Computed single and paired mutations of a nanobody against a glycoside hydrolase family 95-like protein

The target was a glycoside hydrolase family 95-like protein from Paenibacillus chitinolyticus, possibly one domain of it.

Target sequence: MLLQSQEGMLDLLPALPSAWPSGRVKGLRARGGYEADLEWERGLLTAGRVAASAAGTLRIGYKLPFTACLDGKKAAGKSGFSEPCGLYVTDIEHEAHAVVEIRL

Starting binder, a nanobody numbered sequentially along its chain: QVQLVESGGGLVQAGGSLRLSCTASGRIDNNFIMAWFRQAPGKERDRVSAILLASNLTWYHDSVKGRFTISRDNAKNTVYLQMNSLKPEDTAVYYCAAIELELLSGGGNTVYWGQGTQVTVSS

Structure prediction before any mutation:
């Protein structure tokens, strides 16, 4: 899940894969004016798309390495492993109405 | 804040049916999972069934698959658990839970609990 503040981090699919091994959702809201579309299969995220309503910094974390692309630009970053979080993480600075695509 | 009220519990003979209802007050939207749990005497609370409101995906514990059905009525802000072919081992206090998904901050979801409704299945 996305977190705009410096205090937290997006945990993609923290509860969904345990109950539903495969699925998709659209329009899941997150604090900070974010809305996520997620697809997963056999407990693993396969695609994600996050729309931001306001400018900010989006921190994304996931248990596997991923790439985040801001509005189709390569300026988004590759995830790096964060030992304190136990996750692969990247921070994306973005403007209002930005779209971040998550690829695995 | 969310408040949950269960109803529909009672005493039923084995093989019978009951329909539990859980009506929510407050905000319940697509960011919620609605779930039923149960706790039998002397046992830990177990998950029974759940529905993801964003997609209507449903989940059932293996012990109730084919016998129990979870459903929702958005107009009444209510979730149901239809329990068929009841067995004495289904005897428990059944709790409704609303799980507000928090996709940020390490995945800490907020859980709201109902007070529970007793289901007793006699032989």

The structures and binding effects described here are computed, not measured, and experiments might show something different.

In trial 1 the mutation was N31S, in the first binding loop (CDR1), made on the starting design, which was the first running best. The N31S variant of the binder was predicted to engage the target far less strongly than the running best did. N31 had rested against target residues L28 and R29, its side chain hydrogen-bonding to the backbone of R29. With S31 the model found no credible placement on the target. Serine is also polar but shorter, so it probably could not keep both the contact and the bond. N31 was retained.

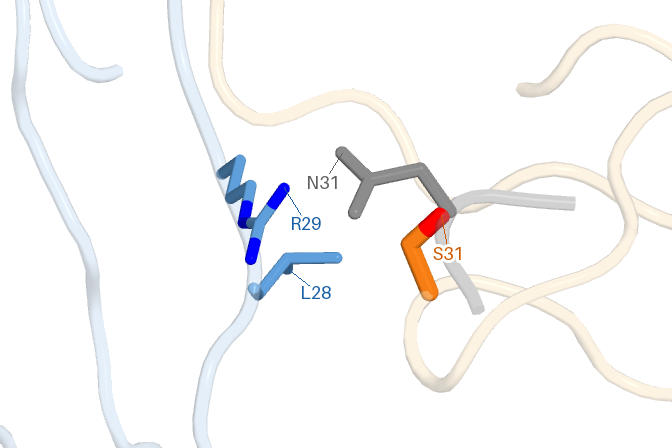
Close-up of N31S near target residues L28 and R29, with the old side chain in gray, the new one in orange and the target in blue. Dashes in these pictures mark polar contacts in a single prediction; the text counts only contacts that most of the models share.

Trial 2 tested L57F, in the second binding loop (CDR2). L57F: a much worse binder, by prediction. L57 had sat against two target tryptophans, W20 and W40. No trustworthy complex was modelled with F57, so its own contacts cannot be described. Phenylalanine is also nonpolar, but it is larger, and the space beside the tryptophans may not have admitted the ring. The running best was unchanged.

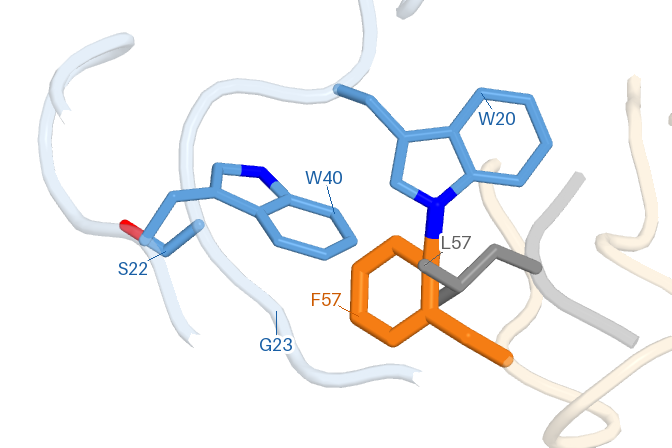
Close-up of L57F with target residues W20, S22, G23 and W40.

Trial 3 tested L104F, in the third binding loop (CDR3). With the running best as the baseline, L104F was predicted to keep affinity for the target about where it was. L104 had touched L10 and R31 of the target, and F104 reached G8, M9 and A30 as well. The broader contact brought no predicted benefit, and the contacts do not show why. L104 stayed in place.

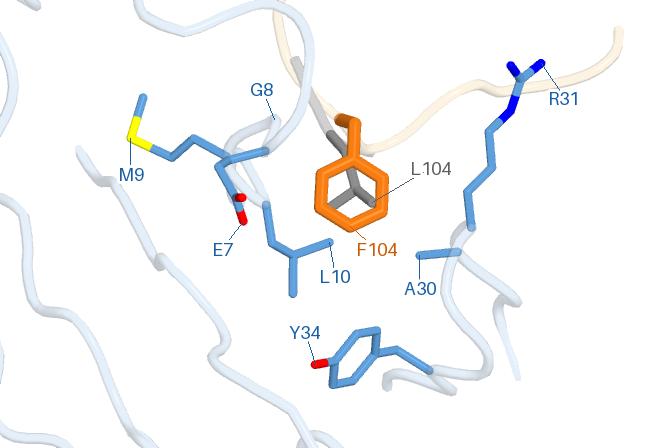
Close-up of L104F with target residues E7, G8, M9, L10, A30, R31 and Y34.

Trial 4 tested S55G, in CDR2. The S55G variant of the binder was predicted to engage the target more strongly than the running best did. Residue 55 itself made only slight contact with target residues R24 and V25, before and after. The differences lay nearby: A54 gained a backbone-to-backbone hydrogen bond with K26 and a contact with L28, while E102 in CDR3 lost its packing against R31. Glycine has no side chain, which may have let this stretch of the loop settle closer to the target. S55G was carried forward.

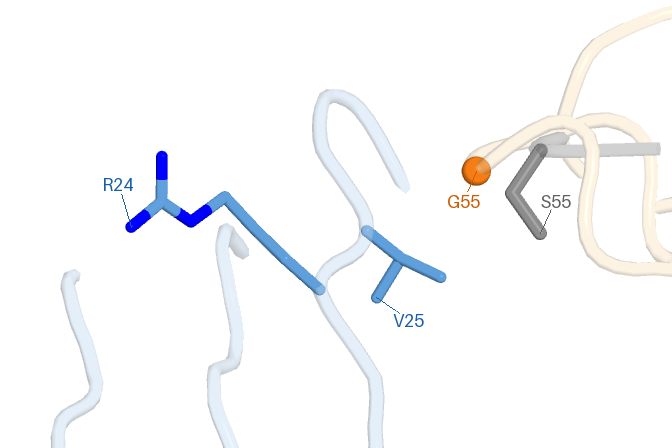
Close-up of S55G with target residues R24 and V25.

Trial 5 tested N109D, late in CDR3. N109D: no real change in binding, as modelled. N109 had grazed A15 of the target, and D109 had no lasting contact. The binder's pose also shifted, and L103 lost its backbone-to-backbone hydrogen bond with D11. Those losses would suggest weaker binding, so the contacts do not account for the level result. N109 was kept.

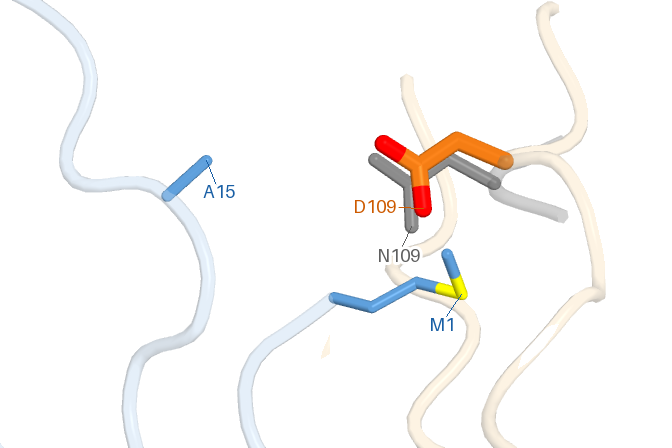
Close-up of N109D with target residues M1 and A15.

Trial 6 combined M34L, in CDR1, with S105R, in CDR3. With the running best as the baseline, M34L/S105R was predicted to raise affinity for the target. Residue 34 had no steady contact with the target as either methionine or leucine. S105 had offered only a backbone-to-backbone hydrogen bond with M9. R105 kept that bond, and its side chain added contacts with M9, D11, C85 and L87 and a hydrogen bond to the backbone of C85. L103, meanwhile, lost its contact with L10. The long, positively charged arginine plausibly suited a spot beside the acidic D11, but the pair was tested together, so neither mutation can be credited alone. Both were carried forward.

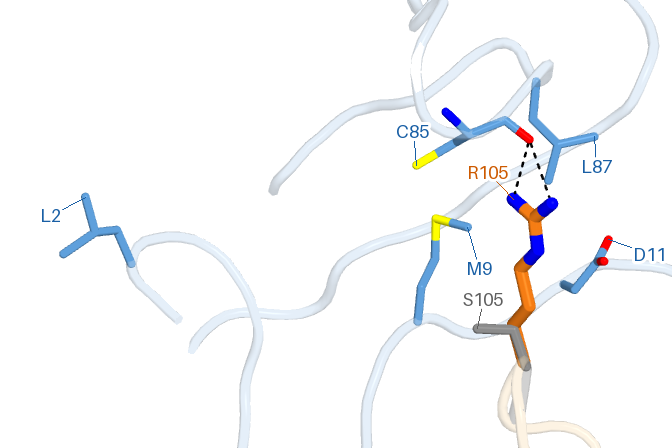
Close-up of S105R with target residues L2, M9, D11, C85 and L87.

Trial 7 combined N30R, in CDR1, with G55Y, in CDR2. The N30R/G55Y variant of the binder was predicted to engage the target far less strongly than the running best did. N30 had lightly touched K26, G27 and L28, and G55 had lightly touched R24 and V25. The model gave no reliable complex for the double variant. Arginine at position 30 would bring positive charge towards K26 and R29, a possible source of repulsion, but the large tyrosine could equally have been at fault. Neither mutation was kept.

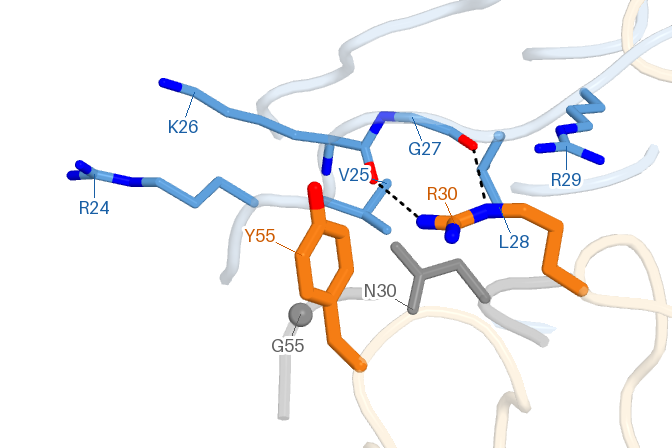
Close-up of N30R and G55Y with target residues R24, V25, K26, G27, L28 and R29.

Trial 8 combined D29S, in CDR1, with G55D, in CDR2. D29S/G55D: a much worse binder, as computed. D29 had formed a salt bridge with R29 of the target, while G55 had only skimmed R24 and V25. Again no dependable pose emerged. Serine carries no charge and cannot replace the salt bridge, which may have contributed, but the share due to G55D is unknown. The running best kept D29 and G55.

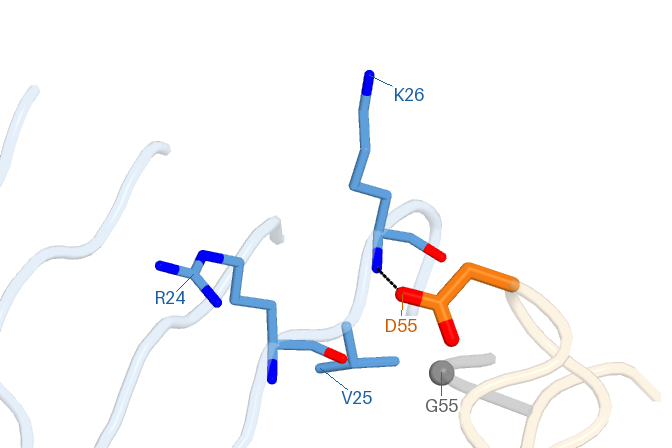
Close-up of G55D with target residues R24, V25 and K26.

Trial 9 tested A54Y, in CDR2. With the running best as the baseline, A54Y was predicted to lower affinity for the target greatly. A54 had lain against V25 and L28 and shared a backbone-to-backbone hydrogen bond with K26. With Y54 the modelled complex was no longer credible. Tyrosine is far larger than alanine, and there was probably no room for it where the loop ran so close to the target. A54 was retained.

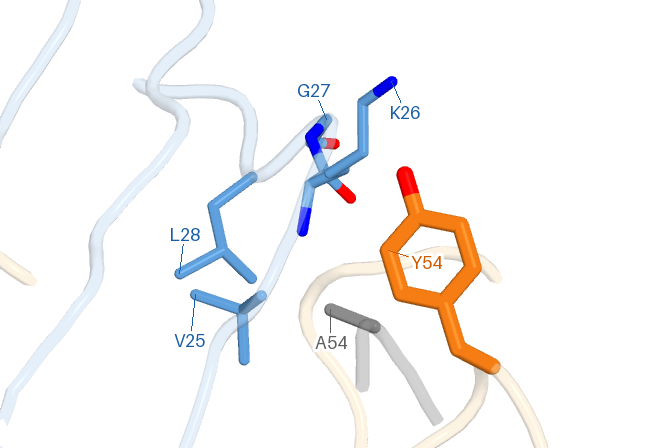
Close-up of A54Y, the variant laid onto the earlier design's pose, with target residues V25, K26, G27 and L28.

Trial 10 tested I51T, in CDR2. The I51T variant of the binder was predicted to engage the target about as strongly as the running best did. Both I51 and T51 made only marginal contact with W20, and E102 regained its packing against R31. With so little contact at stake, exchanging a nonpolar side chain for a more polar one probably mattered little. I51 was kept.

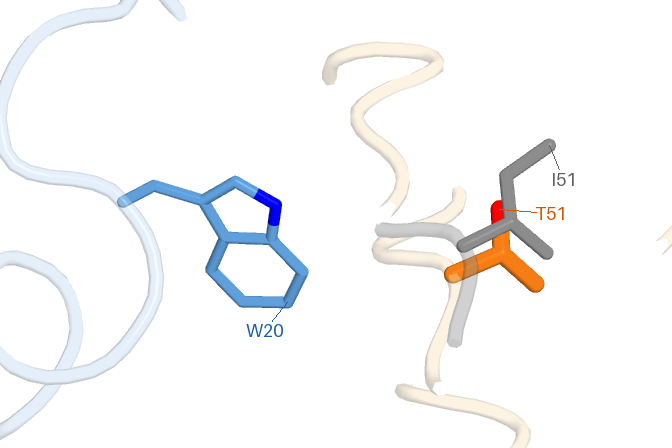
Close-up of I51T with target residue W20.

Trial 11 tested R105L, in CDR3. R105L: about the same binding, by prediction. R105 had touched M9, D11, C85 and L87 and hydrogen-bonded to the backbone of C85, besides its backbone pairing with M9. L105 kept only the contact with L87. The arginine's additional contacts therefore seem to have added little net affinity, or leucine's nonpolar character made up for them. R105 remained in the running best.

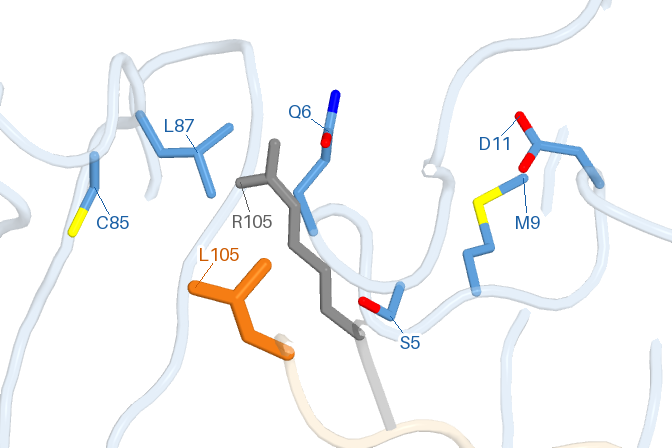
Close-up of R105L with target residues S5, Q6, M9, D11, C85 and L87.

Trial 12 tested L101R, in CDR3. With the running best as the baseline, L101R was predicted to lower affinity for the target. L101 had made no steady contact, and R101 only brushed P14 and L28. Both of those target residues are nonpolar and offer no partner for a positive charge, a likely reason for the loss. L101 was kept.

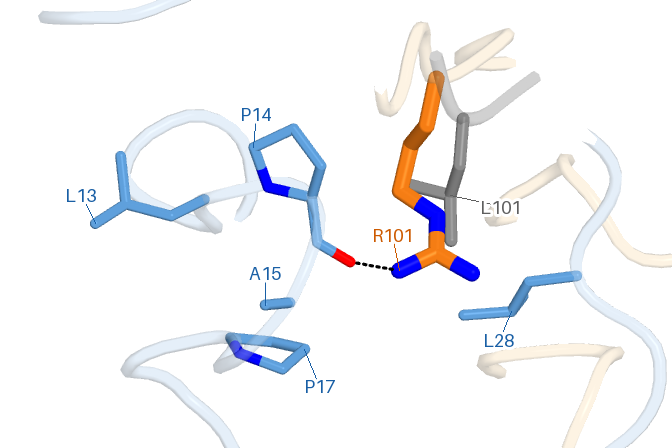
Close-up of L101R with target residues L13, P14, A15, P17 and L28.

Trial 13 tested L52V, in CDR2. The L52V variant of the binder was predicted to engage the target far less strongly than the running best did. L52 had filled a nonpolar area formed by L16, W20 and V25. V52 held on to W20 alone, and the whole pose moved. Valine is nonpolar too, but smaller, and probably could not fill the same space. L52 was retained.

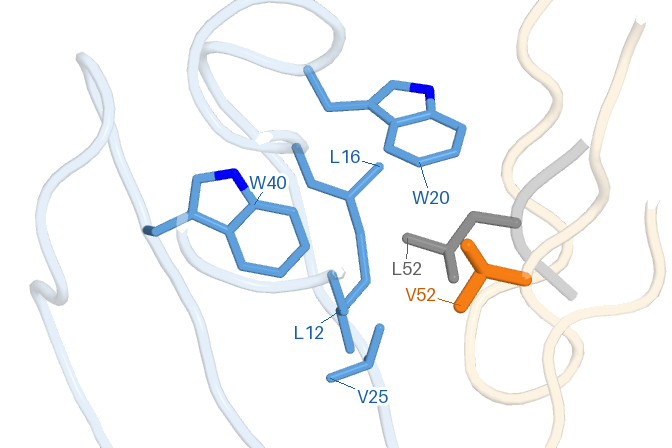
Close-up of L52V with target residues L12, L16, W20, V25 and W40.

Trial 14 tested R105V, in CDR3. R105V: little or no change in binding, as modelled. The contacts of R105 with M9, D11 and C85 disappeared, and V105 just grazed L87. The pose shifted, and the side chain of N30 gained a hydrogen bond to the backbone of K26, which may have offset part of the loss. R105 stayed.

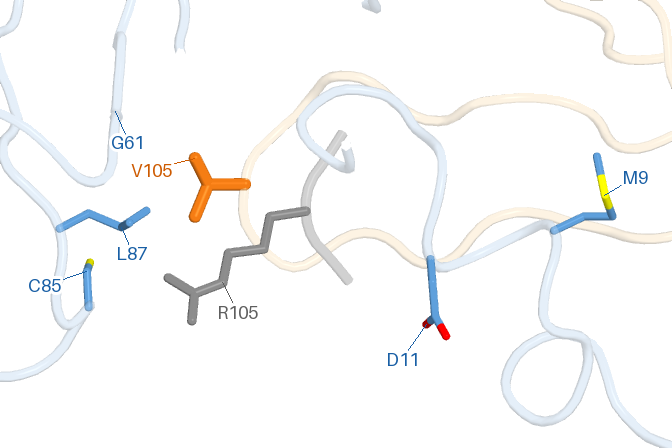
Close-up of R105V with target residues M9, D11, G61, C85 and L87.

Trial 15 tested L57D, in CDR2. With the running best as the baseline, L57D was predicted to lower affinity for the target by a wide margin. L57 had still been packed against W20 and W40, and with D57 no convincing placement was found. A negative charge is poorly suited to a position facing two large aromatic side chains, which probably explains the failure. L57 was kept.

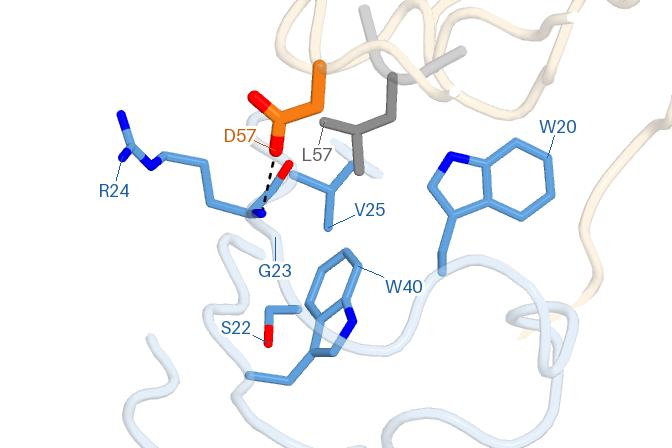
Close-up of L57D with target residues W20, S22, G23, R24, V25 and W40.

Trial 16 combined G55L, in CDR2, with R105Y, in CDR3. The G55L/R105Y variant of the binder was predicted to engage the target far less strongly than the running best did. G55 had been in faint contact with R24 and V25, and R105 had held its contacts around M9, D11, C85 and L87. The model yielded no usable pose. Bulk was added at position 55, where glycine had left the loop unobstructed, but tyrosine at 105 was not tested separately, so the cause remains open. Neither mutation was adopted.

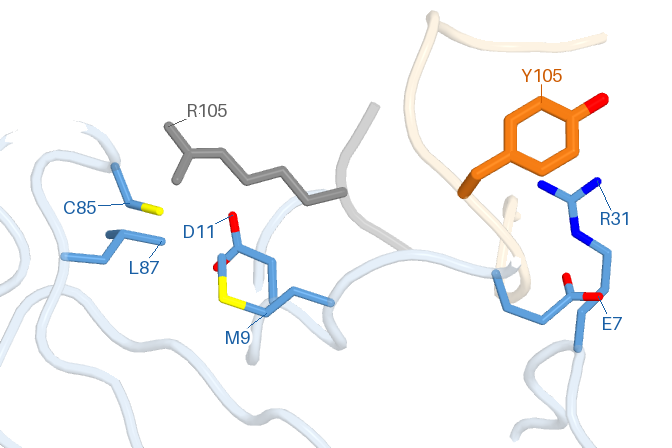
Close-up of R105Y, the variant laid onto the earlier design's pose, with target residues E7, M9, D11, R31, C85 and L87.

Trial 17 tested L104W, in CDR3. L104W: a better binder, by prediction. L104 had touched only L10 and R31. W104 covered G8, M9, L10, A30, R31, Y34 and L58, and its side chain hydrogen-bonded to the backbone of R31. L103 also recovered its contact with L10. Tryptophan combines a large aromatic surface with the ability to hydrogen-bond, which phenylalanine lacks, and this may be why it helped where F104 had not. L104W was carried forward.

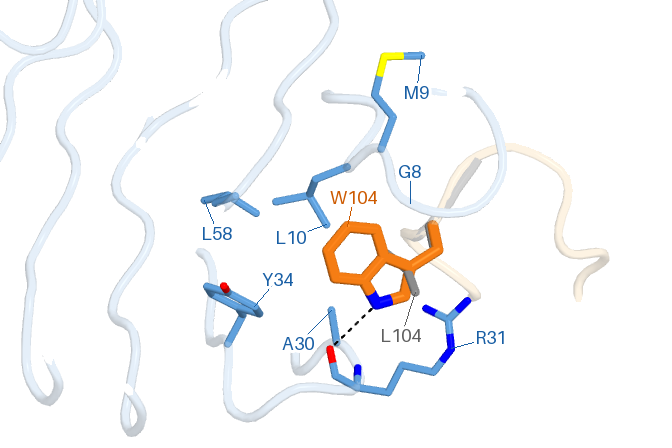
Close-up of L104W with target residues G8, M9, L10, A30, R31, Y34 and L58.

Trial 18 tested L103I, in CDR3. With the running best as the baseline, L103I was predicted to lower affinity for the target. L103 had packed against L10, L28 and A30 and paired backbone to backbone with D11. I103 kept that pairing and the contacts with L10 and A30 but lost L28, and W104 lost L58. Isoleucine is as nonpolar as leucine but differently shaped, and it probably fitted less well. L103 was retained.

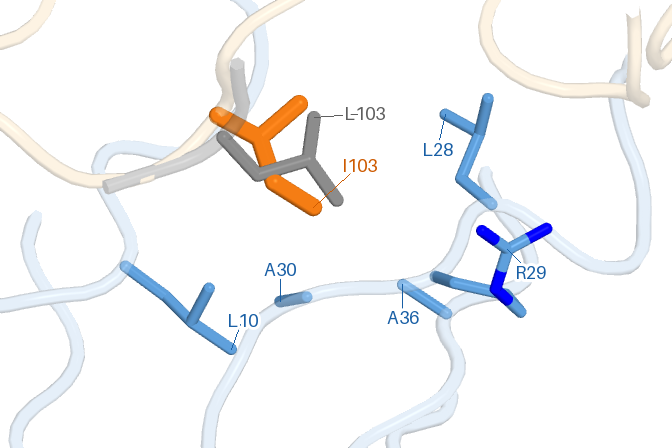
Close-up of L103I with target residues L10, L28, R29, A30 and A36.

The overall best was therefore the design from trial 17, carrying M34L, S55G, L104W and S105R. It was predicted to bind far better than the starting design, with a confidently modelled interface.

Final binder: QVQLVESGGGLVQAGGSLRLSCTASGRIDNNFILAWFRQAPGKERDRVSAILLAGNLTWYHDSVKGRFTISRDNAKNTVYLQMNSLKPEDTAVYYCAAIELELWRGGGNTVYWGQGTQVTVSS

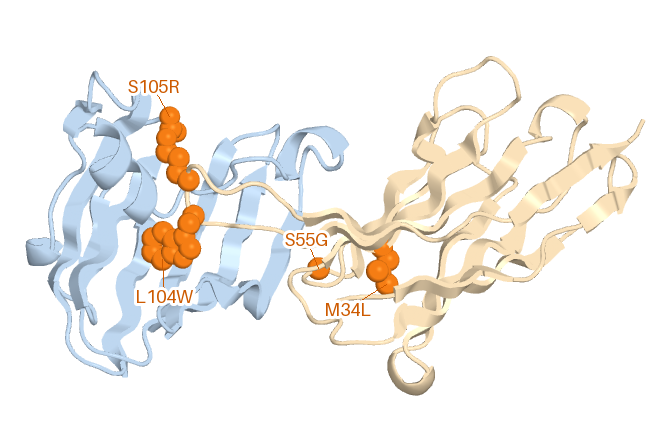
The whole final complex, with the target in pale blue, the binder in pale orange and the side chains that differ from the start as orange spheres.

Taken together, the predictions favor a binder that places nonpolar side chains of the right size around W20. Leucine was the best residue tried at 57, facing W20 and W40, where both a larger ring and a negative charge failed. Leucine was also preferred at 52, against L16, W20 and V25, where shortening it to valine was very costly. I33, A50 and W59 also packed against W20 in the final model but were never varied.

Along target residues K26 to R29, the predictions favor a close fit with polar anchors. N31 should stay, and A54 should stay small. Glycine was better than serine at 55, and the larger residues tried there all failed, though only alongside other mutations. D29 is worth keeping for its salt bridge with R29, but its loss was never tested alone.

In CDR3, the predictions favor a broad aromatic side chain that can hydrogen-bond at 104, across L10, R31 and their neighbors, and leucine rather than isoleucine at 103. A positive charge at 101, near P14 and L28, is best avoided. Position 105 was more forgiving: arginine arrived in a successful pair, yet leucine and valine did about as well, so its charge does not appear essential.